# Design review of a minibinder against a Microcystis PIN domain protein

The target was a PIN domain-containing protein from Microcystis.

Target sequence: MEKPLVFLDTDVLASYLRGDLASVHLFDREILDRFRIAINAIILQELLFLAEVRNQPEIIDRIQEKVTILDFDLVKLDKYWQNARYIRNILVNSNDVLILSSAANCDYLVTYDRQLKKASSYLDNSKQMLVTHEELLEVIDQENIVPYSLSCQGYKSSNFPLSKVI

Starting binder: DSREELIRALERQIKRLRRMIEVYEDNGSSDSLVEPLLDNLEKLMRLLKEVENGDDVDDFFDFFRR

The two are predicted to dock like this:
């Protein structure tokens, strides 16, 4: 059985890079031994923007070696985008759809963004939402609990060509 | 000038997003994939205009998500 796949939102990564207590242990050996960490191209672009605005060029190097970059799931993307446009509840935008199309194939989504959490629930109720690395640690402490998303096999991760985006 | 730095960062972000769109278009991706990317690009271009016009943008991360 493959390790659970955890998708990280940009605000969580920014918190980690600042050394905030809520996220400082996110990439500790204990976490990395139990989970695979993922982002997508949208999260990566937001990190690149953050690095430039804050003059912190090392941010990308510190993250890049620790994460897998997932492609968009085109079927889920199409479904989510259609739902967001037709429902008239303006909690969901194109950024949310793009992020969630990759995160939906992960076992967990970690974010501080309440609007992204609402969008996830609105578009796809099957994903467990986590807020902090402490919640990930709680999952580790309950090793005998089978998460809903253990059936997430078969998803193909890809190396989106970072050099073409940068 | 922090405003100039923000403008340059936004211009680079727009360029990266355009390059991503080009990669998908070159690979023959469907319009339904490209459309949300184009919507995101339009929002960034509007943000750039707001910053160039001297508007206050106090919460940049909220803007990316709104």
């Amino acid at each position: 059985m493959e390790k659970p796949l955890v998708f990280l939102d940009t605000d969580v990564l920014a918190s980690y890079l600042r050394g905030d207590l809520a996220s400082v242990h996110l990439f500790d050996r204990e976490i990395l031994d139990r989970f695979r960490i993922a982002i997508n191209a949208i999260i990566l672009q937001e990190l690149l923007f953050l690095a430039e605005v804050r003059n912190q060029p090392e941010i990308i190097d510190r993250i890049q070696e620790k994460v897998t970059i997932l492609d968009f799931d085109l079927v889920k993307l199409d479904k989510y985008w259609q739902n967001a446009r037709y429902i008239r509840n303006i909690l969901v935008n194109s950024n949310d759809v793009l992020i969630l199309s990759s995160a939906a194939n992960c076992d967990y989504l970690v974010t501080y963004d309440r609007q992204l959490k609402k969008a996830s629930s609105y578009l796809d109720n099957s994903k467990q939402m986590l807020v902090t690395h402490e919640e990930l640690l709680e999952v580790i402490d309950q090793e005998n609990i089978v998460p809903y998303s253990l059936s997430c096999q078969g998803y193909k991760s890809s190396n989106f060509p970072l050099s073409k985006v940068i | 000038d922090s405003r100039e730095e923000l403008i340059r960062a936004l211009e680079r972000q727009i360029k990266r997003l355009r390059r991503m769109i080009e990669v998908y278009e070159d690979n023959g991706s469907s319009d339904s994939l490209v459309e949300p990317l184009l919507d995101n690009l339009e929002k960034l271009m509007r943000l750039l205009k707001e910053v160039e016009n001297g508007d206050d943008v106090d919460d940049f991360f909220d803007f990316f998500r709104r």

All structures, and all verdicts on whether a mutation strengthened, weakened or preserved binding, were computed rather than measured.

## Trial 1: L10Y and K43R

L10Y in helix 1 and K43R in helix 2 were predicted to be beneficial, and the variant replaced the starting binder as the baseline. Binder Tyr10 rested against target Phe49, as the leucine had, while position 43 still only grazed the region around target Asn93. Elsewhere, binder Asn40 gained a backbone hydrogen bond to target Ser94 and binder Val23 reached target Pro161, but binder Leu6 lost its packing against target Phe49. The new aromatic pairing may have helped, although neither mutation was tested alone.

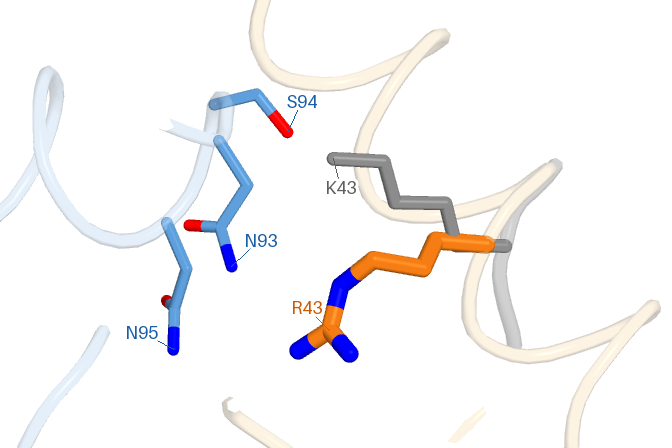
K43R with the old side chain in gray, the new one in orange, and target Asn93, Ser94 and Asn95 in blue. In every panel, a dashed line is a polar contact in that particular model; some don't hold up in repeat predictions, and the text doesn't count them.

## Trial 2: P36D and R65K

Together, P36D and R65K were predicted to destabilize the complex severely, so neither was kept. In helix 2, binder Pro36 had nestled against target Leu77, Trp81 and Leu98, and aspartate lost both leucines. In helix 3, lysine gave up the salt bridges from binder Arg65 to target Asp9, Glu46 and Asp113. The binder also shifted, and its Glu35 lost target Trp81 and Arg85. One plausible cause was the cost of stripping water from a carboxylate placed against a hydrophobic patch.

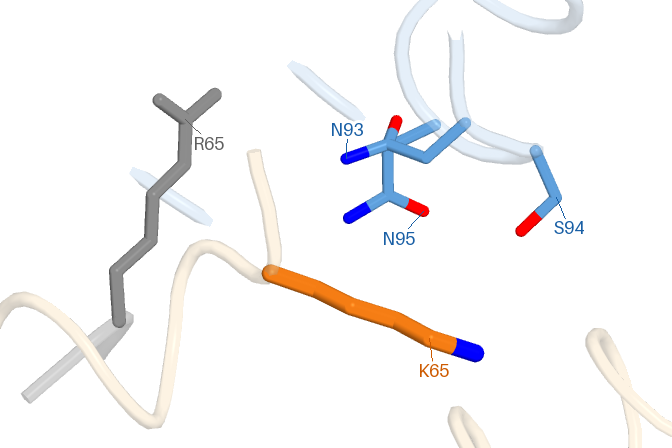
R65K near target Asn93, Ser94 and Asn95, with the old binder laid onto the new pose.

## Trial 3: V23S and E35Y

The combination of V23S and E35Y was predicted to be neutral, and the baseline stood. Serine at binder position 23, in helix 1, surrendered valine's packing against target Phe160, Pro161 and Lys164. Binder Tyr35 stayed against target Trp81 but lost glutamate's hydrogen bond to it and the salt bridge to target Arg85. A new salt bridge between binder Asp39 and target Arg88 may have compensated, or the lost contacts may have mattered little.

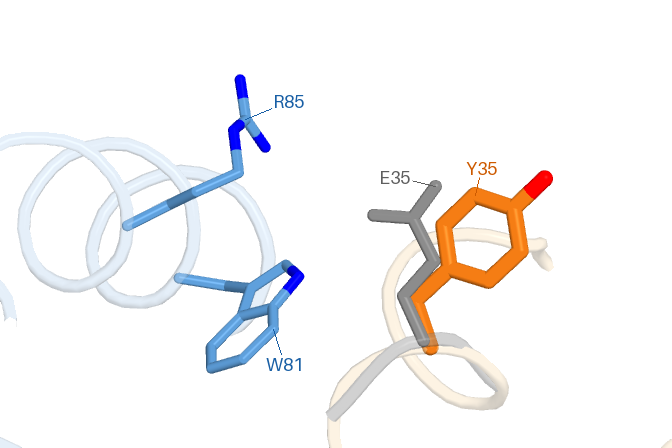
E35Y beside target Trp81 and Arg85.

## Trial 4: F61M and R65I

F61M and R65I, both in helix 3, were predicted to be harmless but offered no gain and were set aside. Neither phenylalanine nor methionine at binder position 61 held a consistent contact in this comparison. Binder Ile65 had none either, forfeiting the salt bridges to target Asp9, Glu46 and Asp113. Those bridges apparently contributed less than their close charge match suggested.

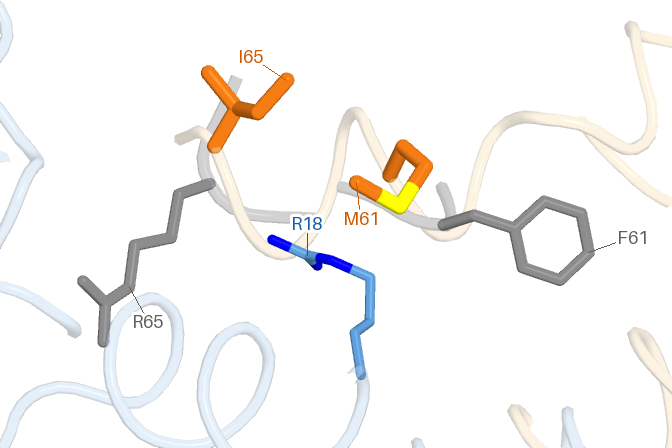
R65I and F61M with target Arg18, the old binder laid onto the new pose.

## Trial 5: Q13N, R16K and F60I

With Q13N, R16K and F60I, the binder was predicted to bind more weakly, and the variant was dropped. In helix 1, the shorter Asn13 retained target Phe49 but lost the hydrogen bond to the backbone of target Gln45. Binder Arg16 had lain against target Leu48 and Val165 and formed a salt bridge with target Glu52, whereas lysine only brushed them. Binder Ile60 gained a contact with target Val53. The loss of reach at positions 13 and 16 seemed the likelier cause.

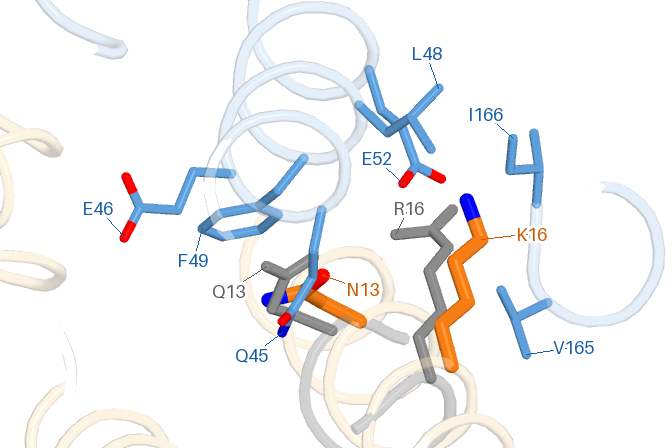
R16K and Q13N among target Gln45, Leu48, Phe49, Glu52 and Val165.

## Trial 6: R16D, L17Q and Y24F

The helix 1 mutations R16D, L17Q and Y24F were predicted to be highly deleterious and were discarded. The variant could not be placed reliably on the target, leaving only the old contacts as evidence. Aspartate at binder position 16 would have faced the like charge of target Glu52. Binder Leu17 had scarcely met the target, so glutamine there may instead have disturbed the binder's own fold. Phenylalanine preserved the ring that binder Tyr24 had set against target Phe72 and Phe160, but removed its hydroxyl.

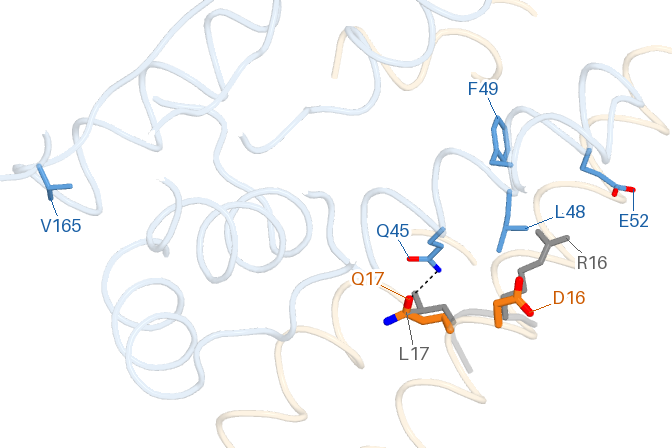
R16D and L17Q with target Gln45, Leu48, Phe49, Glu52 and Val165.

## Trial 7: S32A and R65I

Pairing S32A with R65I was predicted to be neutral, which left the baseline in place. Binder Ala32, in helix 2, touched target Asp78 just as serine had. Binder Ile65 exchanged the arginine's salt bridges for packing against target Thr10 and Glu46, and binder Arg19 gained a hydrogen bond to the backbone of target Ile166. As in trial 4, a positive charge at position 65 appeared dispensable.

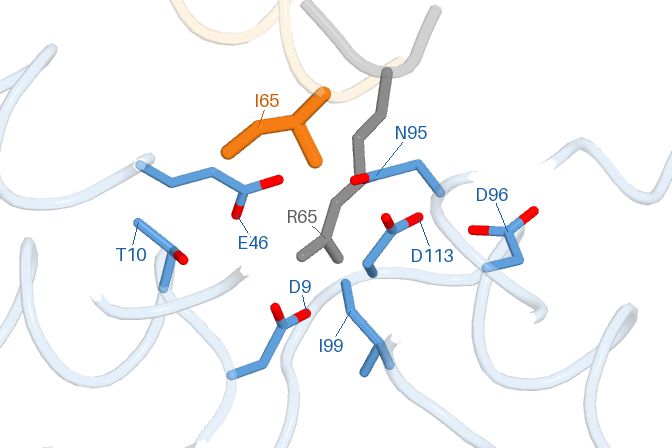
R65I among target Asp9, Thr10, Glu46 and Asp113.

## Trial 8: L37M and D39G

Predicted binding was essentially unchanged by L37M and D39G in helix 2, and neither was adopted. Binder Met37 kept target Leu98 and extended to target Phe72. Glycine at binder position 39 lost aspartate's packing against target Trp81 and its hydrogen bond to target Ser94. The gain and loss may have cancelled, or both may have been small.

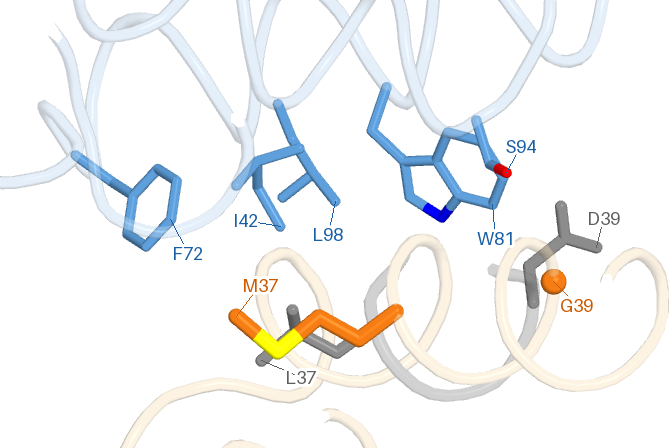
L37M and D39G with target Ile42, Phe72, Trp81, Ser94 and Leu98.

## Trial 9: V23F, S32A and D39Q

V23F, S32A and D39Q were predicted to boost binding, and all three entered the baseline. Binder Phe23 met the same target residues as valine, Phe160, Pro161 and Lys164, but offered them a broader hydrophobic face. Binder Ala32 stayed against target Asp78, and binder Gln39 lay against target Trp81 and Ser94 without aspartate's hydrogen bond. Next to it, binder Asn40 gained hydrogen bonds to target Ser94 and the backbone of target Asn95. Since S32A had been part of a neutral pair, the larger ring and these new bonds were the more plausible sources of the gain.

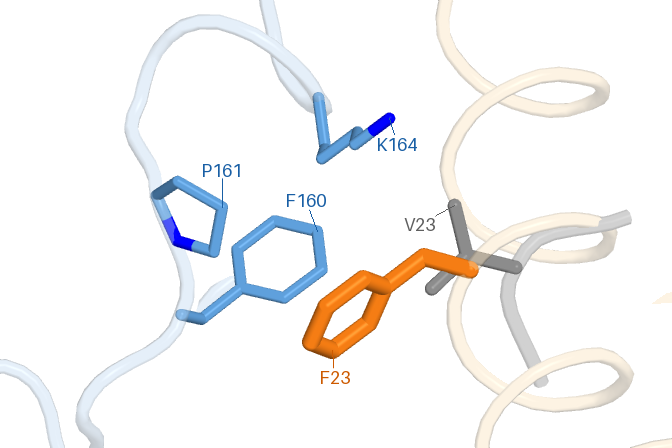
V23F against target Phe160, Pro161 and Lys164.

## Trial 10: M20D, L37E and F60M

Introducing M20D, L37E and F60M was predicted to diminish binding sharply, and the set was rejected. No dependable bound arrangement emerged. In the baseline, binder Met20 had lain against target Ala41, Gln45 and Phe160, binder Leu37 against target Leu98, and binder Phe60 against target Phe49. Two carboxylates on largely nonpolar surfaces probably cost more than the milder change to methionine, though the effects were not separated.

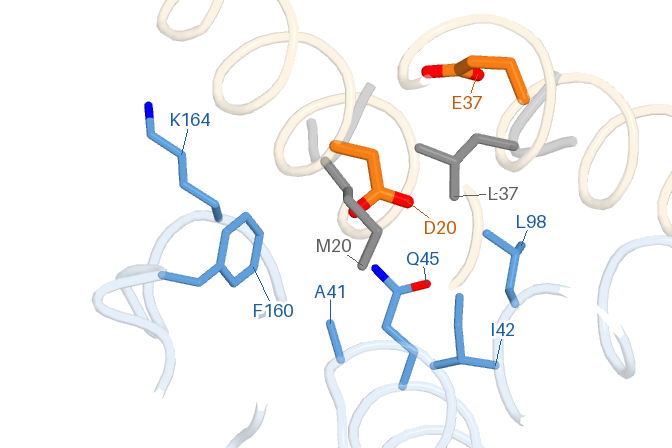
M20D and L37E laid onto the earlier design's pose, with target Ala41, Gln45, Leu98 and Phe160.

## Trial 11: F23R and Q39T

F23R with Q39T was predicted to be harmful, so the baseline was retained. Binder Arg23 lost target Phe160 and Pro161 and touched only the like-charged target Lys164. Binder Thr39 still met target Trp81 and Ser94, but binder Asn40 lost the hydrogen bonds acquired in trial 9. Both features of that earlier gain thus disappeared together, which supported their value without showing which mattered more.

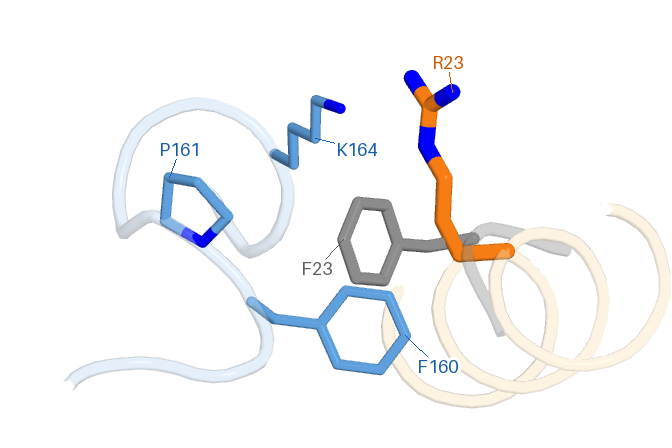
F23R beside target Phe160, Pro161 and Lys164.

## Trial 12: A9E and E35K

The variant carrying A9E and E35K was predicted to bind far more weakly and was abandoned. It adopted a different pose, in which neither new residue made a lasting contact. Binder Ala9, in helix 1, had sat against target Phe49, where a larger, charged side chain may have fitted poorly. E35K reversed the charge facing target Arg85. Merely losing that salt bridge had been tolerated in trial 3, so any harm from lysine more likely involved repulsion.

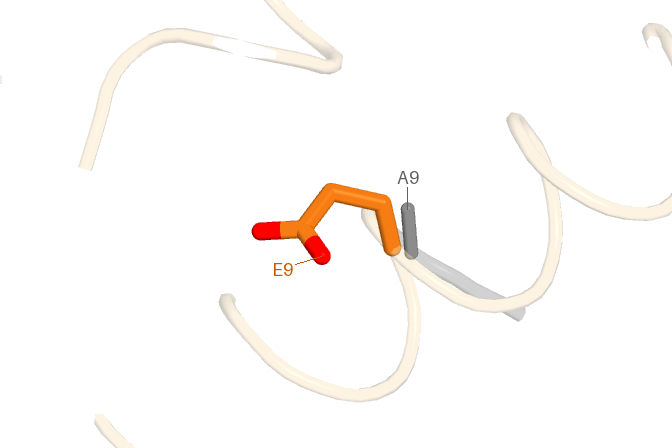
A9E with the old binder laid onto the new pose and no target residue near enough to be drawn.

## Trial 13: A32Y and E35Y

A32Y and E35Y were predicted to destabilize the complex and were not carried forward. Binder Tyr32 still touched target Asp78, while binder Tyr35 only skimmed target Trp81 and lacked the salt bridge to target Arg85. Binder Asn40 also lost its packing against target Ser94. Because E35Y had been tolerated in another background, bulk at position 32, or two large rings about a helical turn apart, may have been responsible.

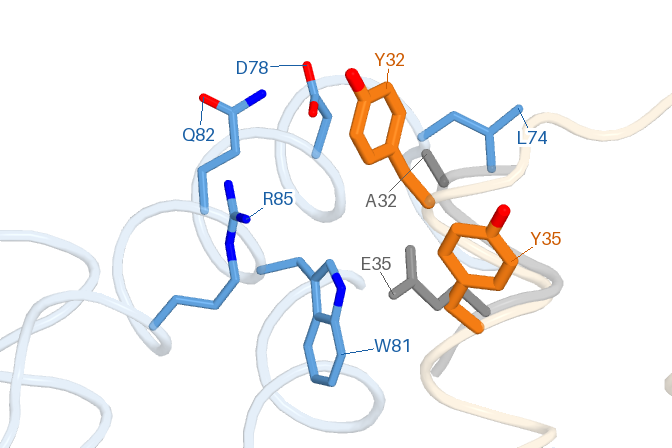
A32Y and E35Y with target Leu74, Asp78, Trp81, Gln82 and Arg85.

## Trial 14: L33F, P36N and R65K

A deleterious effect was predicted for L33F, P36N and R65K, and the baseline did not change. Binder Phe33 kept target Phe72, Leu74 and Leu77 and added target Leu98. Binder Asn36 lost target Leu77 while gaining a backbone hydrogen bond to target Ser94, and binder Lys65 lost the arginine's salt bridges. As isoleucine had shed those bridges without evident penalty, suspicion fell more on a polar residue at position 36, echoing trial 2, or on crowding by the new ring.

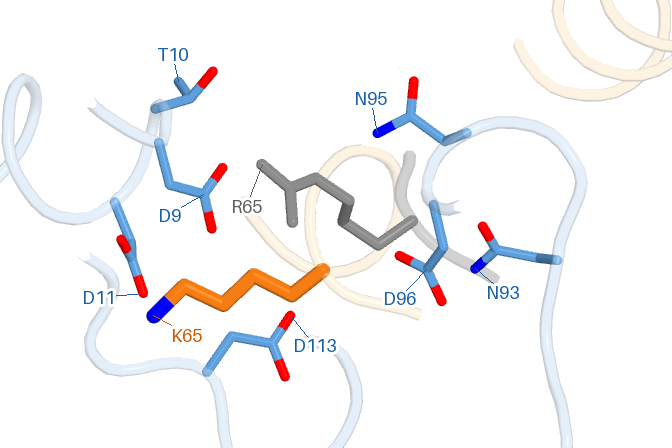
R65K among target Asp9, Asn93, Asp96 and Asp113.

## Trial 15: L6F, N40D and R66L

L6F, N40D and R66L were predicted to be very harmful, and none was kept. Binder Asp40 retained a backbone hydrogen bond to target Ser94 but lost asparagine's side-chain bonds to target Ser94 and Asn95. Unlike an amide, a carboxylate cannot donate hydrogen bonds, so it may have left a poorly satisfied charge in the interface. Binder Phe6 gained target Val53, and leucine at the binder's terminal position 66 gave up only glancing contacts, making N40D the leading suspect.

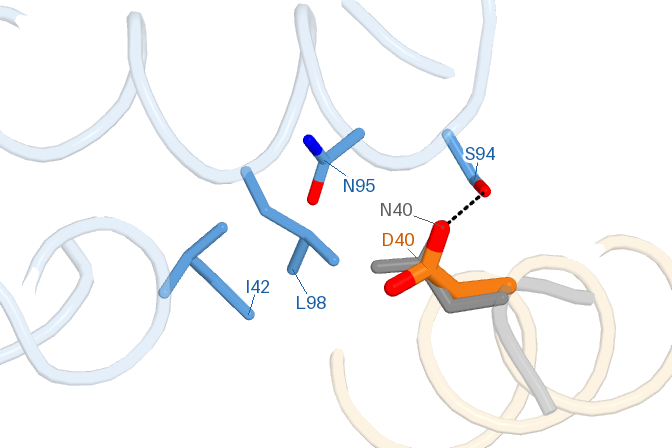
N40D with target Ile42, Ser94, Asn95 and Leu98.

## Trial 16: N27Q and P36A

With N27Q and P36A, the binder was predicted to bind more tightly, and both joined the baseline. Binder position 27, in helix 1, had no persistent target contact before or after. Binder Ala36 kept target Trp81 and Leu98 but lost target Leu77, while binder Ala32 gained target Trp81. These small changes did not clearly explain the gain, though alanine generally suits a helix better than proline. Losing target Leu77 was evidently tolerable, so any harm from aspartate or asparagine here more probably arose from their polarity.

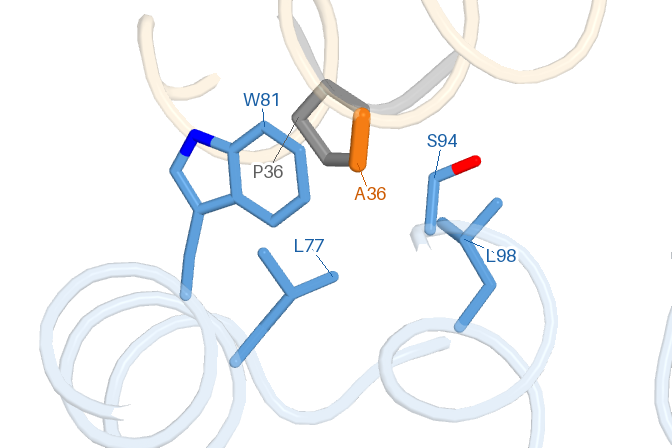
P36A against target Leu77, Trp81, Ser94 and Leu98.

## The resulting design: L10Y, V23F, N27Q, S32A, P36A, D39Q and K43R

The best design came from trial 16 and combined the mutations of trials 1, 9 and 16. It was predicted to bind far more tightly than the starting binder, and its interface was modelled with confidence.

Final binder: DSREELIRAYERQIKRLRRMIEFYEDQGSSDALVEALLQNLERLMRLLKEVENGDDVDDFFDFFRR

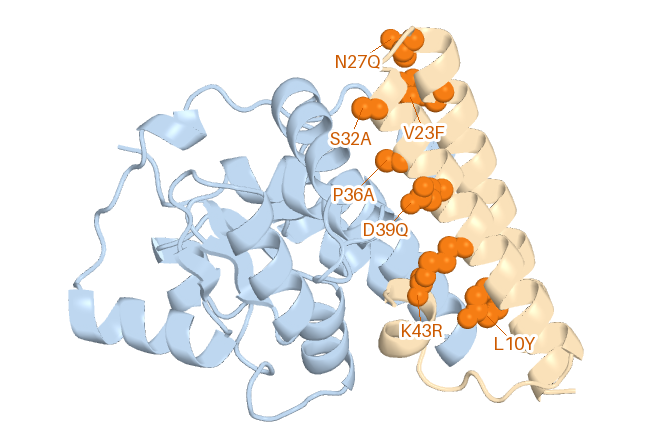
The whole final complex, with the target in pale blue, the binder in pale orange and the side chains that differ from the start as orange spheres.

## What the predictions favored against this target

Helices 1 and 2 of the binder appeared to carry the interface. On helix 1, the predictions favored long polar side chains at binder Gln13 and Arg16, reaching target Gln45 and Glu52, with a small Ala9 and an aromatic Tyr10 against target Phe49. They also favored hydrophobic or aromatic residues around target Phe160, supplied by binder Met20, Phe23 and Tyr24.

On helix 2, the favored designs had nonpolar residues at positions 33, 36 and 37, facing the patch formed by target Phe72, Leu77, Trp81 and Leu98, with alanine at 36 and a small residue at 32. They paired binder Gln39 with Asn40, whose amide bonded to target Ser94 and Asn95. Helix 3 seemed more forgiving, since the salt bridges of binder Arg65 could be removed with little predicted change.

Because mutations always came in groups, each preference remained an inference. The predictions weighed against variants with shorter side chains at binder positions 13 and 16, arginine at 23, tyrosine at 32 or asparagine at 36. They weighed most heavily against those that put lysine at 35 or an acidic residue at 9, 16, 20, 36, 37 or 40.